# A helical minibinder against a viral histone-like protein

Target, the viral histone-like protein: MGKTELFAHFVEHMSNYDVTLKRGDVRVFFEELQRLCEEQLQDSGEFTLPGIAKLVLQNREARMGRNPATGEAIEIPAKQVVKARIAKQLKDAVLTDA

Starting binder, 65 residues: MTLKELLEKTKRELEENPDSSLHRSKYGYALMAYRLGEGKSEKAQQIIAEMAIRFLDVIEREENQ

The predicted pose of the binder on its target:
């Protein structure tokens, strides 16, 4: 589902609840969601999408690697990554007993 | 509860717990709901408020697990 299709989906879905939205309302909503996510990760290191996932900042430790051209040991610096922890409710809903 | 009342409640809770990621998230989502409801009918604003309240309850429940 692309962005255009996603916005149209929410316009239709909310009209089923007797709430009339424009596509611009939905676009702004998702823009604000991204901004909130960025602020929360910067300020708290985590952000929850209820029922879907929790996004967390993780620090990866510095480690030693090798220069593939020379074989010399090089330090790979520590870095931050963003991870998603999938909500249990979502996993329970979509995963099947194998 | 109205969208404005929900926004004011979540802001007050955050002020009482200024280092809480839970309360910061609740206030952020309440603000998004408030903005989504701007210029909509009172009926639409009430529906959005009810959805927002349930959404915030899920956030709080997930943080307490």
């Amino acid at each position: 589902m692309g962005k255009t299709e996603l916005f149209a989906h929410f316009v239709e879905h909310m009209s089923n609840y007797d709430v009339t939205l424009k596509r611009g309302d939905v676009r702004v909503f998702f823009e604000e969601l991204q901004r909130l996510c960025e602020e929360q990760l910067q300020d708290s290191g985590e952000f929850t999408l209820p029922g879907i996932a929790k996004l967390v900042l993780q620090n990866r430790e510095a480690r030693m690697g090798r220069n593939p051209a020379t074989g010399e040991a090089i330090e790979i610096p520590a870095k931050q990554v963003v991870k998603a922890r999938i909500a249990k409710q979502l996993k329970d809903a979509v995963l099947t007993d194998a | 509860m109205t969208l404005k009342e929900l926004l004011e409640k979540t802001k007050r809770e955050l002020e009482e717990n200024p280092d809480s990621s839970l309360h910061r998230s609740k206030y952020g989502y309440a603000l998004m709901a408030y903005r989504l409801g701007e210029g909509k009918s009172e009926k639409a604003q009430q529906i959005i408020a009810e959805m927002a309240i349930r959404f915030l309850d899920v956030i709080e429940r997930e943080e307490n697990q």

The site on the target combined helical residues, including F29, E32, L33 and L36, with a strand at E46 to L49 and loops around V19 and P50. Nothing was measured in the laboratory: all structures and binding effects were computed. Each mutant was built from the baseline, the best design up to that point, and compared with it.

## Helix 3 and the proline loop

The first mutant carried V58Q in binder helix 3. The starting design had no reliable docking position, so V58 had no assignable contacts. Swapping in glutamine gave a far stronger predicted binder, which became the baseline. Q58 lay against target P50; its longer, polar side chain may have suited a partly exposed position.

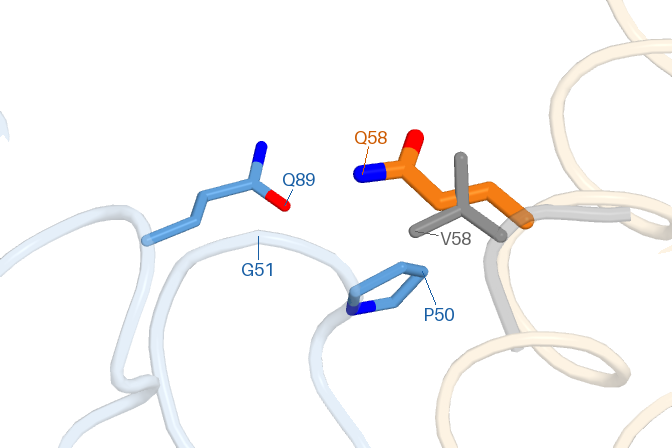
V58Q near target P50, G51 and Q89, with the old side chain gray, the new one orange and target residues blue. In every panel, a dashed line is a polar contact in that particular model; the discussion ignores those that don't recur across predictions.

R35I/F55V/E63I altered helices 2 and 3. R35 had formed a salt bridge with target E32, F55 had touched P50, and E63 had paired with K54 and hydrogen-bonded to T48, despite the like charge of nearby E46. For predicted binding, the combination was highly detrimental. No dependable pose remained, perhaps because two salt bridges and some nonpolar surface went together.

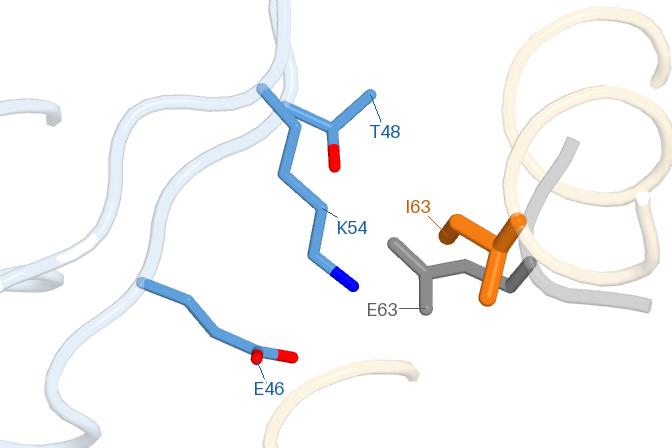
E63I overlaid on the baseline pose, beside target E46, T48 and K54.

## Helix 2 and the target's strand

Y29I/I48R/M51V replaced a helix 2 tyrosine that packed against target L33, L36 and F47 and hydrogen-bonded to the T48 backbone. In helix 3, I48 had touched target V19, and M51 had touched M14 and Y17. The modelled interface was far worse than the baseline's. The binder lost its defined placement, plausibly through poorer packing and a charge facing nonpolar V19.

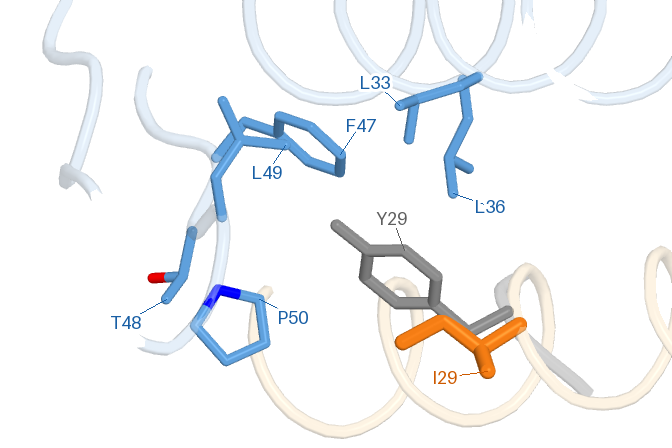
Y29I overlaid on the baseline pose, among target L33, L36, F47 and T48.

Y29W/K40G/Q58F changed that tyrosine, the glutamine on target P50, and a loop lysine that touched target L21 and paired with D25. Put simply, this mutant was expected to stick far less tightly. It docked nowhere convincingly. Bulkier rings or the missing salt bridge could have been responsible.

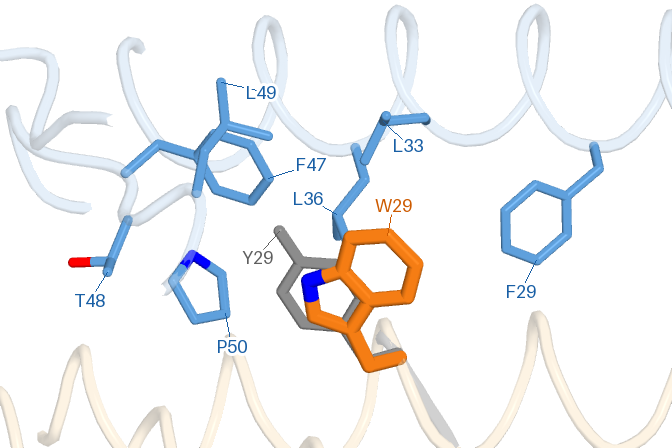
Y29W overlaid on the baseline pose, near target F29, L33, L36 and F47.

S25H replaced a helix 2 serine that only grazed target L36, Q40 and F47. The swap left a weaker predicted binder. Yet H25 packed against Q40 and E46 through T48, and hydrogen-bonded to Q40 and the T48 backbone. These added contacts did not explain the decline.

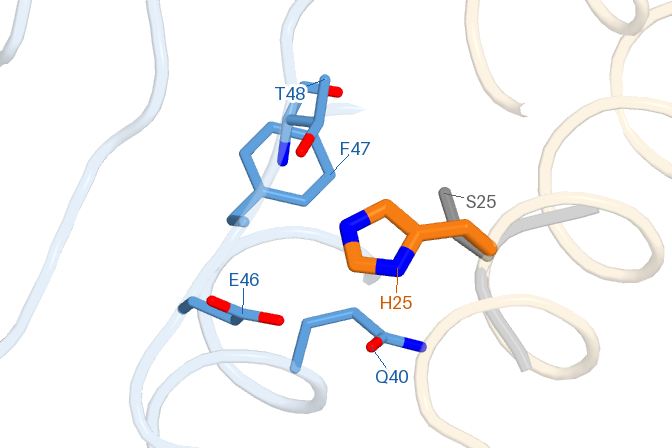
S25H beside target Q40, E46, F47 and T48.

Y29E changed only the tyrosine lying against target L33, L36 and F47. As far as modelled binding went, it was severely detrimental. No reliable pose survived, probably because a carboxylate was costly to bury among nonpolar residues and could not replace the ring's packing.

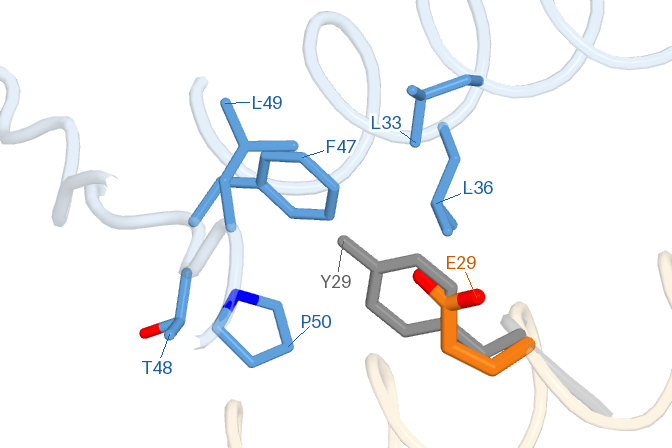
Y29E overlaid on the baseline pose, facing target L33, L36, F47 and T48.

## The faces of helices 2 and 3

F55L exchanged the helix 3 ring resting on target P50 for a branched aliphatic side chain. The computed interface was better, and this mutant became the baseline. L55 kept the P50 contact, and binder Y29 now reached P50 too, suggesting a closer fit around the proline in this background.

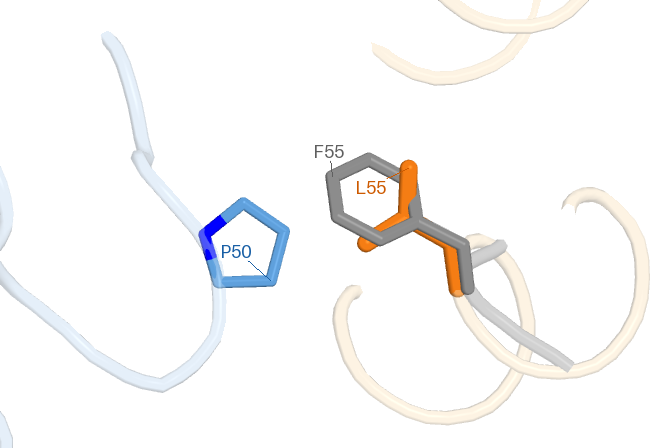
F55L beside target P50.

L31R/M32L/I59L altered both helices. L31 had no lasting target contact, M32 lay against target F29, E32, L33 and L36, and I59 touched P50. In short, the mutant was predicted to hold more tightly, and all three changes were carried forward. R31 brushed target L36 and E39, L32 kept the methionine's partners, and L59 added T48. Binder R35 gained packing on E32, while Y29 lost target L36. Leucine's lower flexibility at 32, the wider contact at 59 or a positive charge near E39 might have helped.

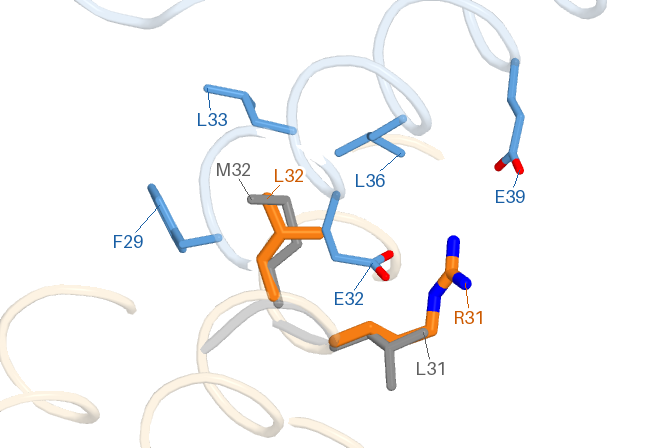
M32L and L31R with target F29, E32, L33, L36 and E39.

G28A/R35G/Q58N changed a helix 2 glycine that skimmed target L36, the arginine paired with E32, and the glutamine on P50. These swaps left a much weaker predicted binder. A28 packed against target L36, but G35 made no stable contact, N58 scarcely reached P50, and binder S25 lost a hydrogen bond to Q40. The losses apparently outweighed the added packing.

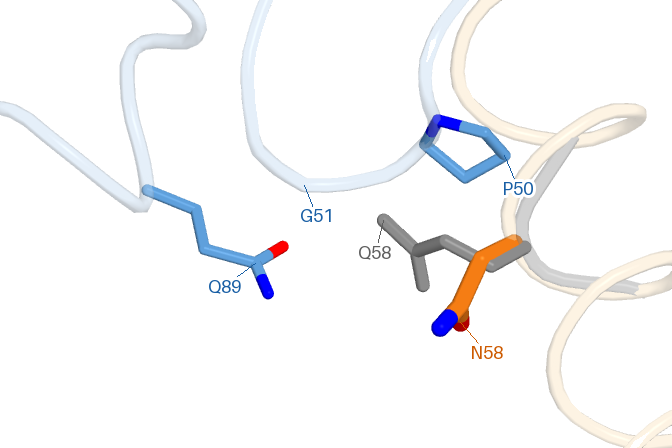
Q58N near target P50, G51 and Q89.

Y29N/L32F/L59N replaced the tyrosine contacting target L33, F47, T48 and P50, the leucine on the target helix, and the leucine on T48 and P50. For computed binding, this was very harmful. The model could not place the binder with confidence. Short, polar asparagines probably covered the nonpolar surface poorly, and F32 may have crowded it.

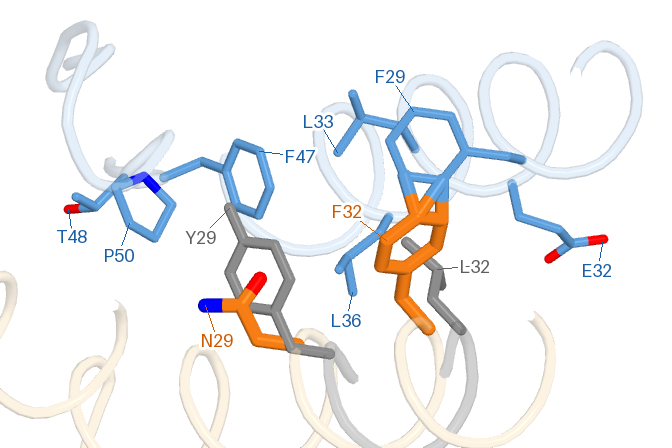
L32F and Y29N with target F29, L33, L36 and F47.

Y29M/L32M/R35A changed the same Y29 and L32, plus the arginine bridging to target E32. The predicted interface was worse than the baseline's. M29 retained F47 and P50 but lost L33 and the backbone hydrogen bond, M32 lost target L36, and A35 had no steady partner. Methionine seemed a partial substitute for the ring.

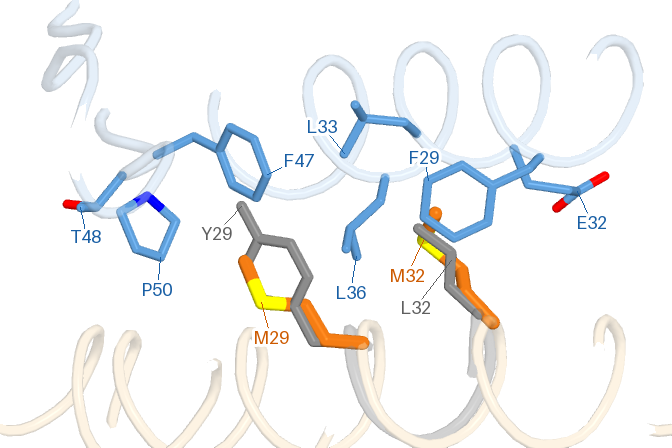
Y29M and L32M among target F29, L33, F47 and P50.

## The binder's loop and its flanks

S25V/L36R/A44Q replaced the serine hydrogen-bonded to target Q40, a helix 2 leucine against L21, D25 and F29, and a helix 3 alanine on V19. Put plainly, the mutant was expected to grip far more weakly. It had no settled pose, possibly because charged and polar groups now faced nonpolar patches.

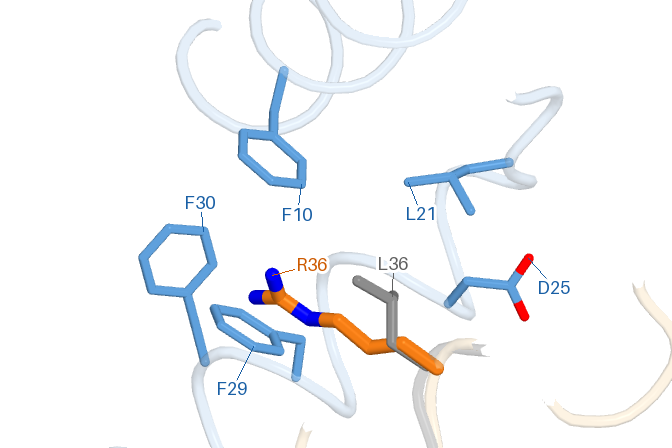
Binder L36R overlaid on the baseline pose, near target L21, D25 and F29.

L32M/L36M/K40F changed both binder leucines touching target F29 and the loop lysine paired with D25. The exchange gave a far weaker predicted binder. M32 kept its partners, but M36 held only F29, and F40 touched V19 and L21 without a salt bridge. Binder A44 and I48 lost V19, and R35 lost its packing on E32. The new ring may have displaced helix 3 from the target loop.

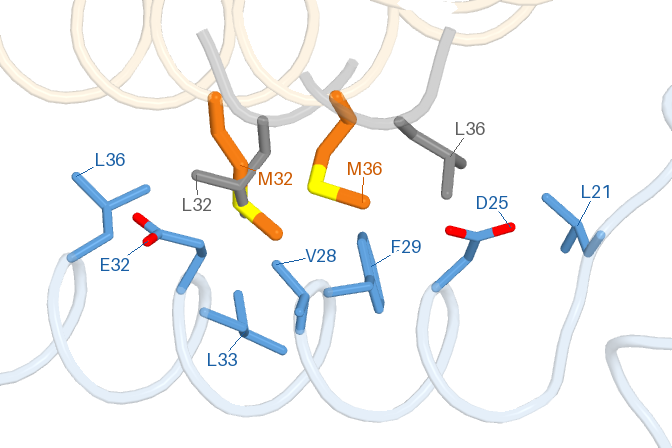
Binder L32M and L36M with target L21, D25, F29 and L33.

## Along the strand and the proline

S25Q/R35K/E63M changed the binder's polar links to target Q40, to E32, and to T48 and K54, respectively. For predicted binding it was roughly neutral, and the baseline stayed. Q25 packed against Q40 and F47 and hydrogen-bonded to the T48 backbone, K35 touched V28 and E32, and M63 touched T48. Binder Y29 regained target L36. New packing perhaps offset the lost salt bridges.

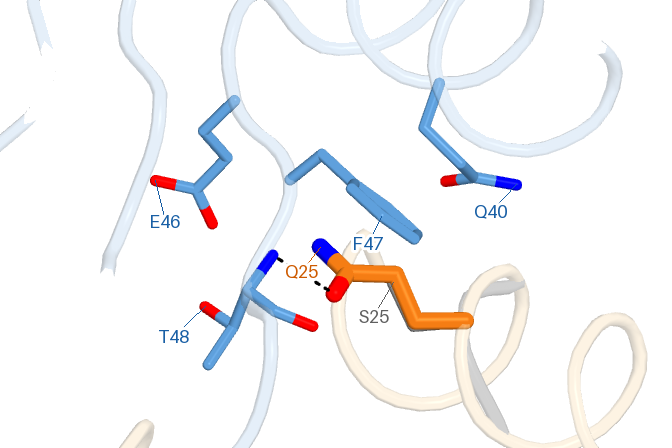
S25Q beside target Q40, E46, F47 and T48.

S25E/K26M/L32M altered helix 2, where S25 bonded to target Q40, K26 had no steady partner, and L32 lay on the target helix. The modelled interface fell below the baseline's. E25 made the same contacts as Q25, M26 remained free, and M32 kept the leucine's partners. Binder Y29 regained target L36, but binder L36 lost F29 and E63 lost its bond to T48. An added negative charge near target E46 may have contributed.

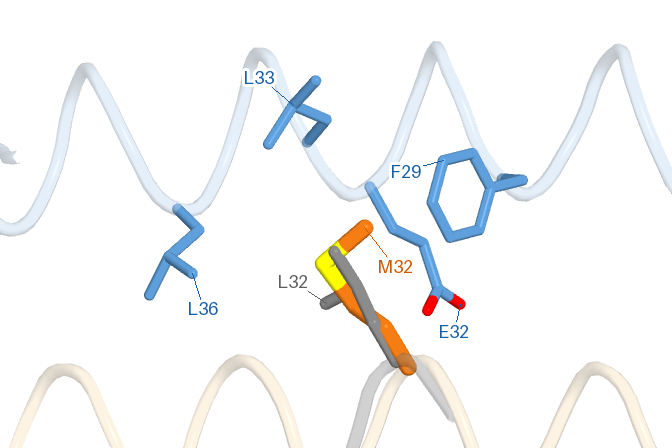
L32M against target F29, E32, L33 and L36.

L55F restored phenylalanine where leucine had touched target P50. Put simply, the binder was predicted to stick about as before, and L55 was retained. F55 still touched P50, and binder Y29 regained target L36. Leucine's earlier advantage therefore seemed to depend on the surrounding sequence.

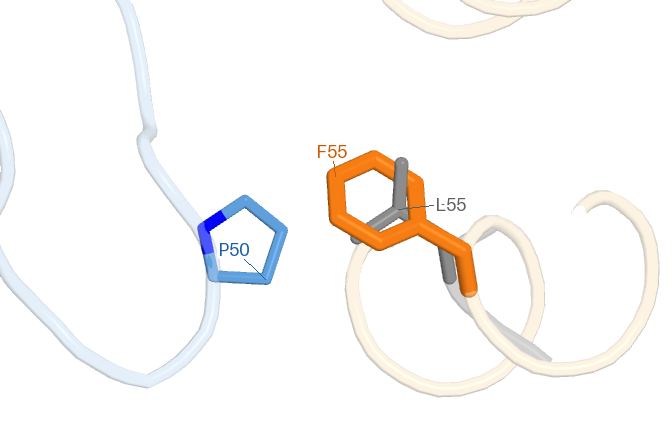
L55F beside target P50.

## The whole interface

The best design carried L31R/M32L/F55L/V58Q/I59L. It had a confidently modelled interface and was predicted to bind far better than the start.

Its sequence: MTLKELLEKTKRELEENPDSSLHRSKYGYARLAYRLGEGKSEKAQQIIAEMAIRLLDQLEREENQ

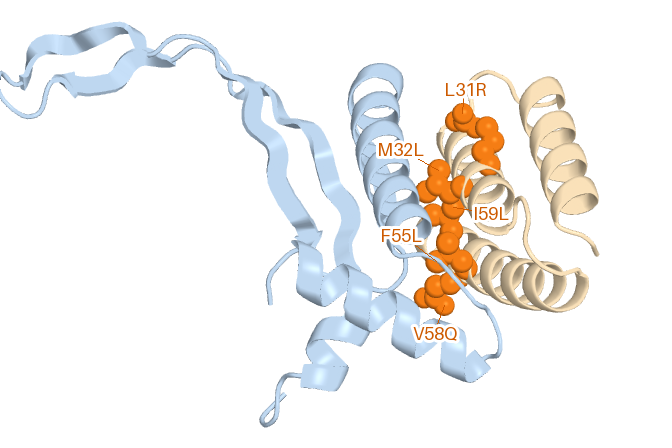
The final complex, with the target pale blue, the binder pale orange and side chains differing from the start as orange spheres.

The predictions favored a nonpolar binder face. Tyrosine at 29 both covered target L33, F47 and P50 and bonded to the strand backbone, while leucines at 32 and 36 met target F29. Around target P50, the preferred binder residues were glutamine at 58, leucine at 59, and leucine or phenylalanine at 55. Binder A44, I47, I48 and M51 covered the target's M14, Y17 and V19 patch.

At the rim, the best model kept serine at 25 and set positive charges at 35, 40 and 43 opposite target E32, D25 and D18. The predictions disfavored glutamate at 29 and histidine at 25. Less certainly, since those changes came in groups, they also disfavored polar or charged replacements on the nonpolar face, shortening 35 or 58, and removing the lysine at 40.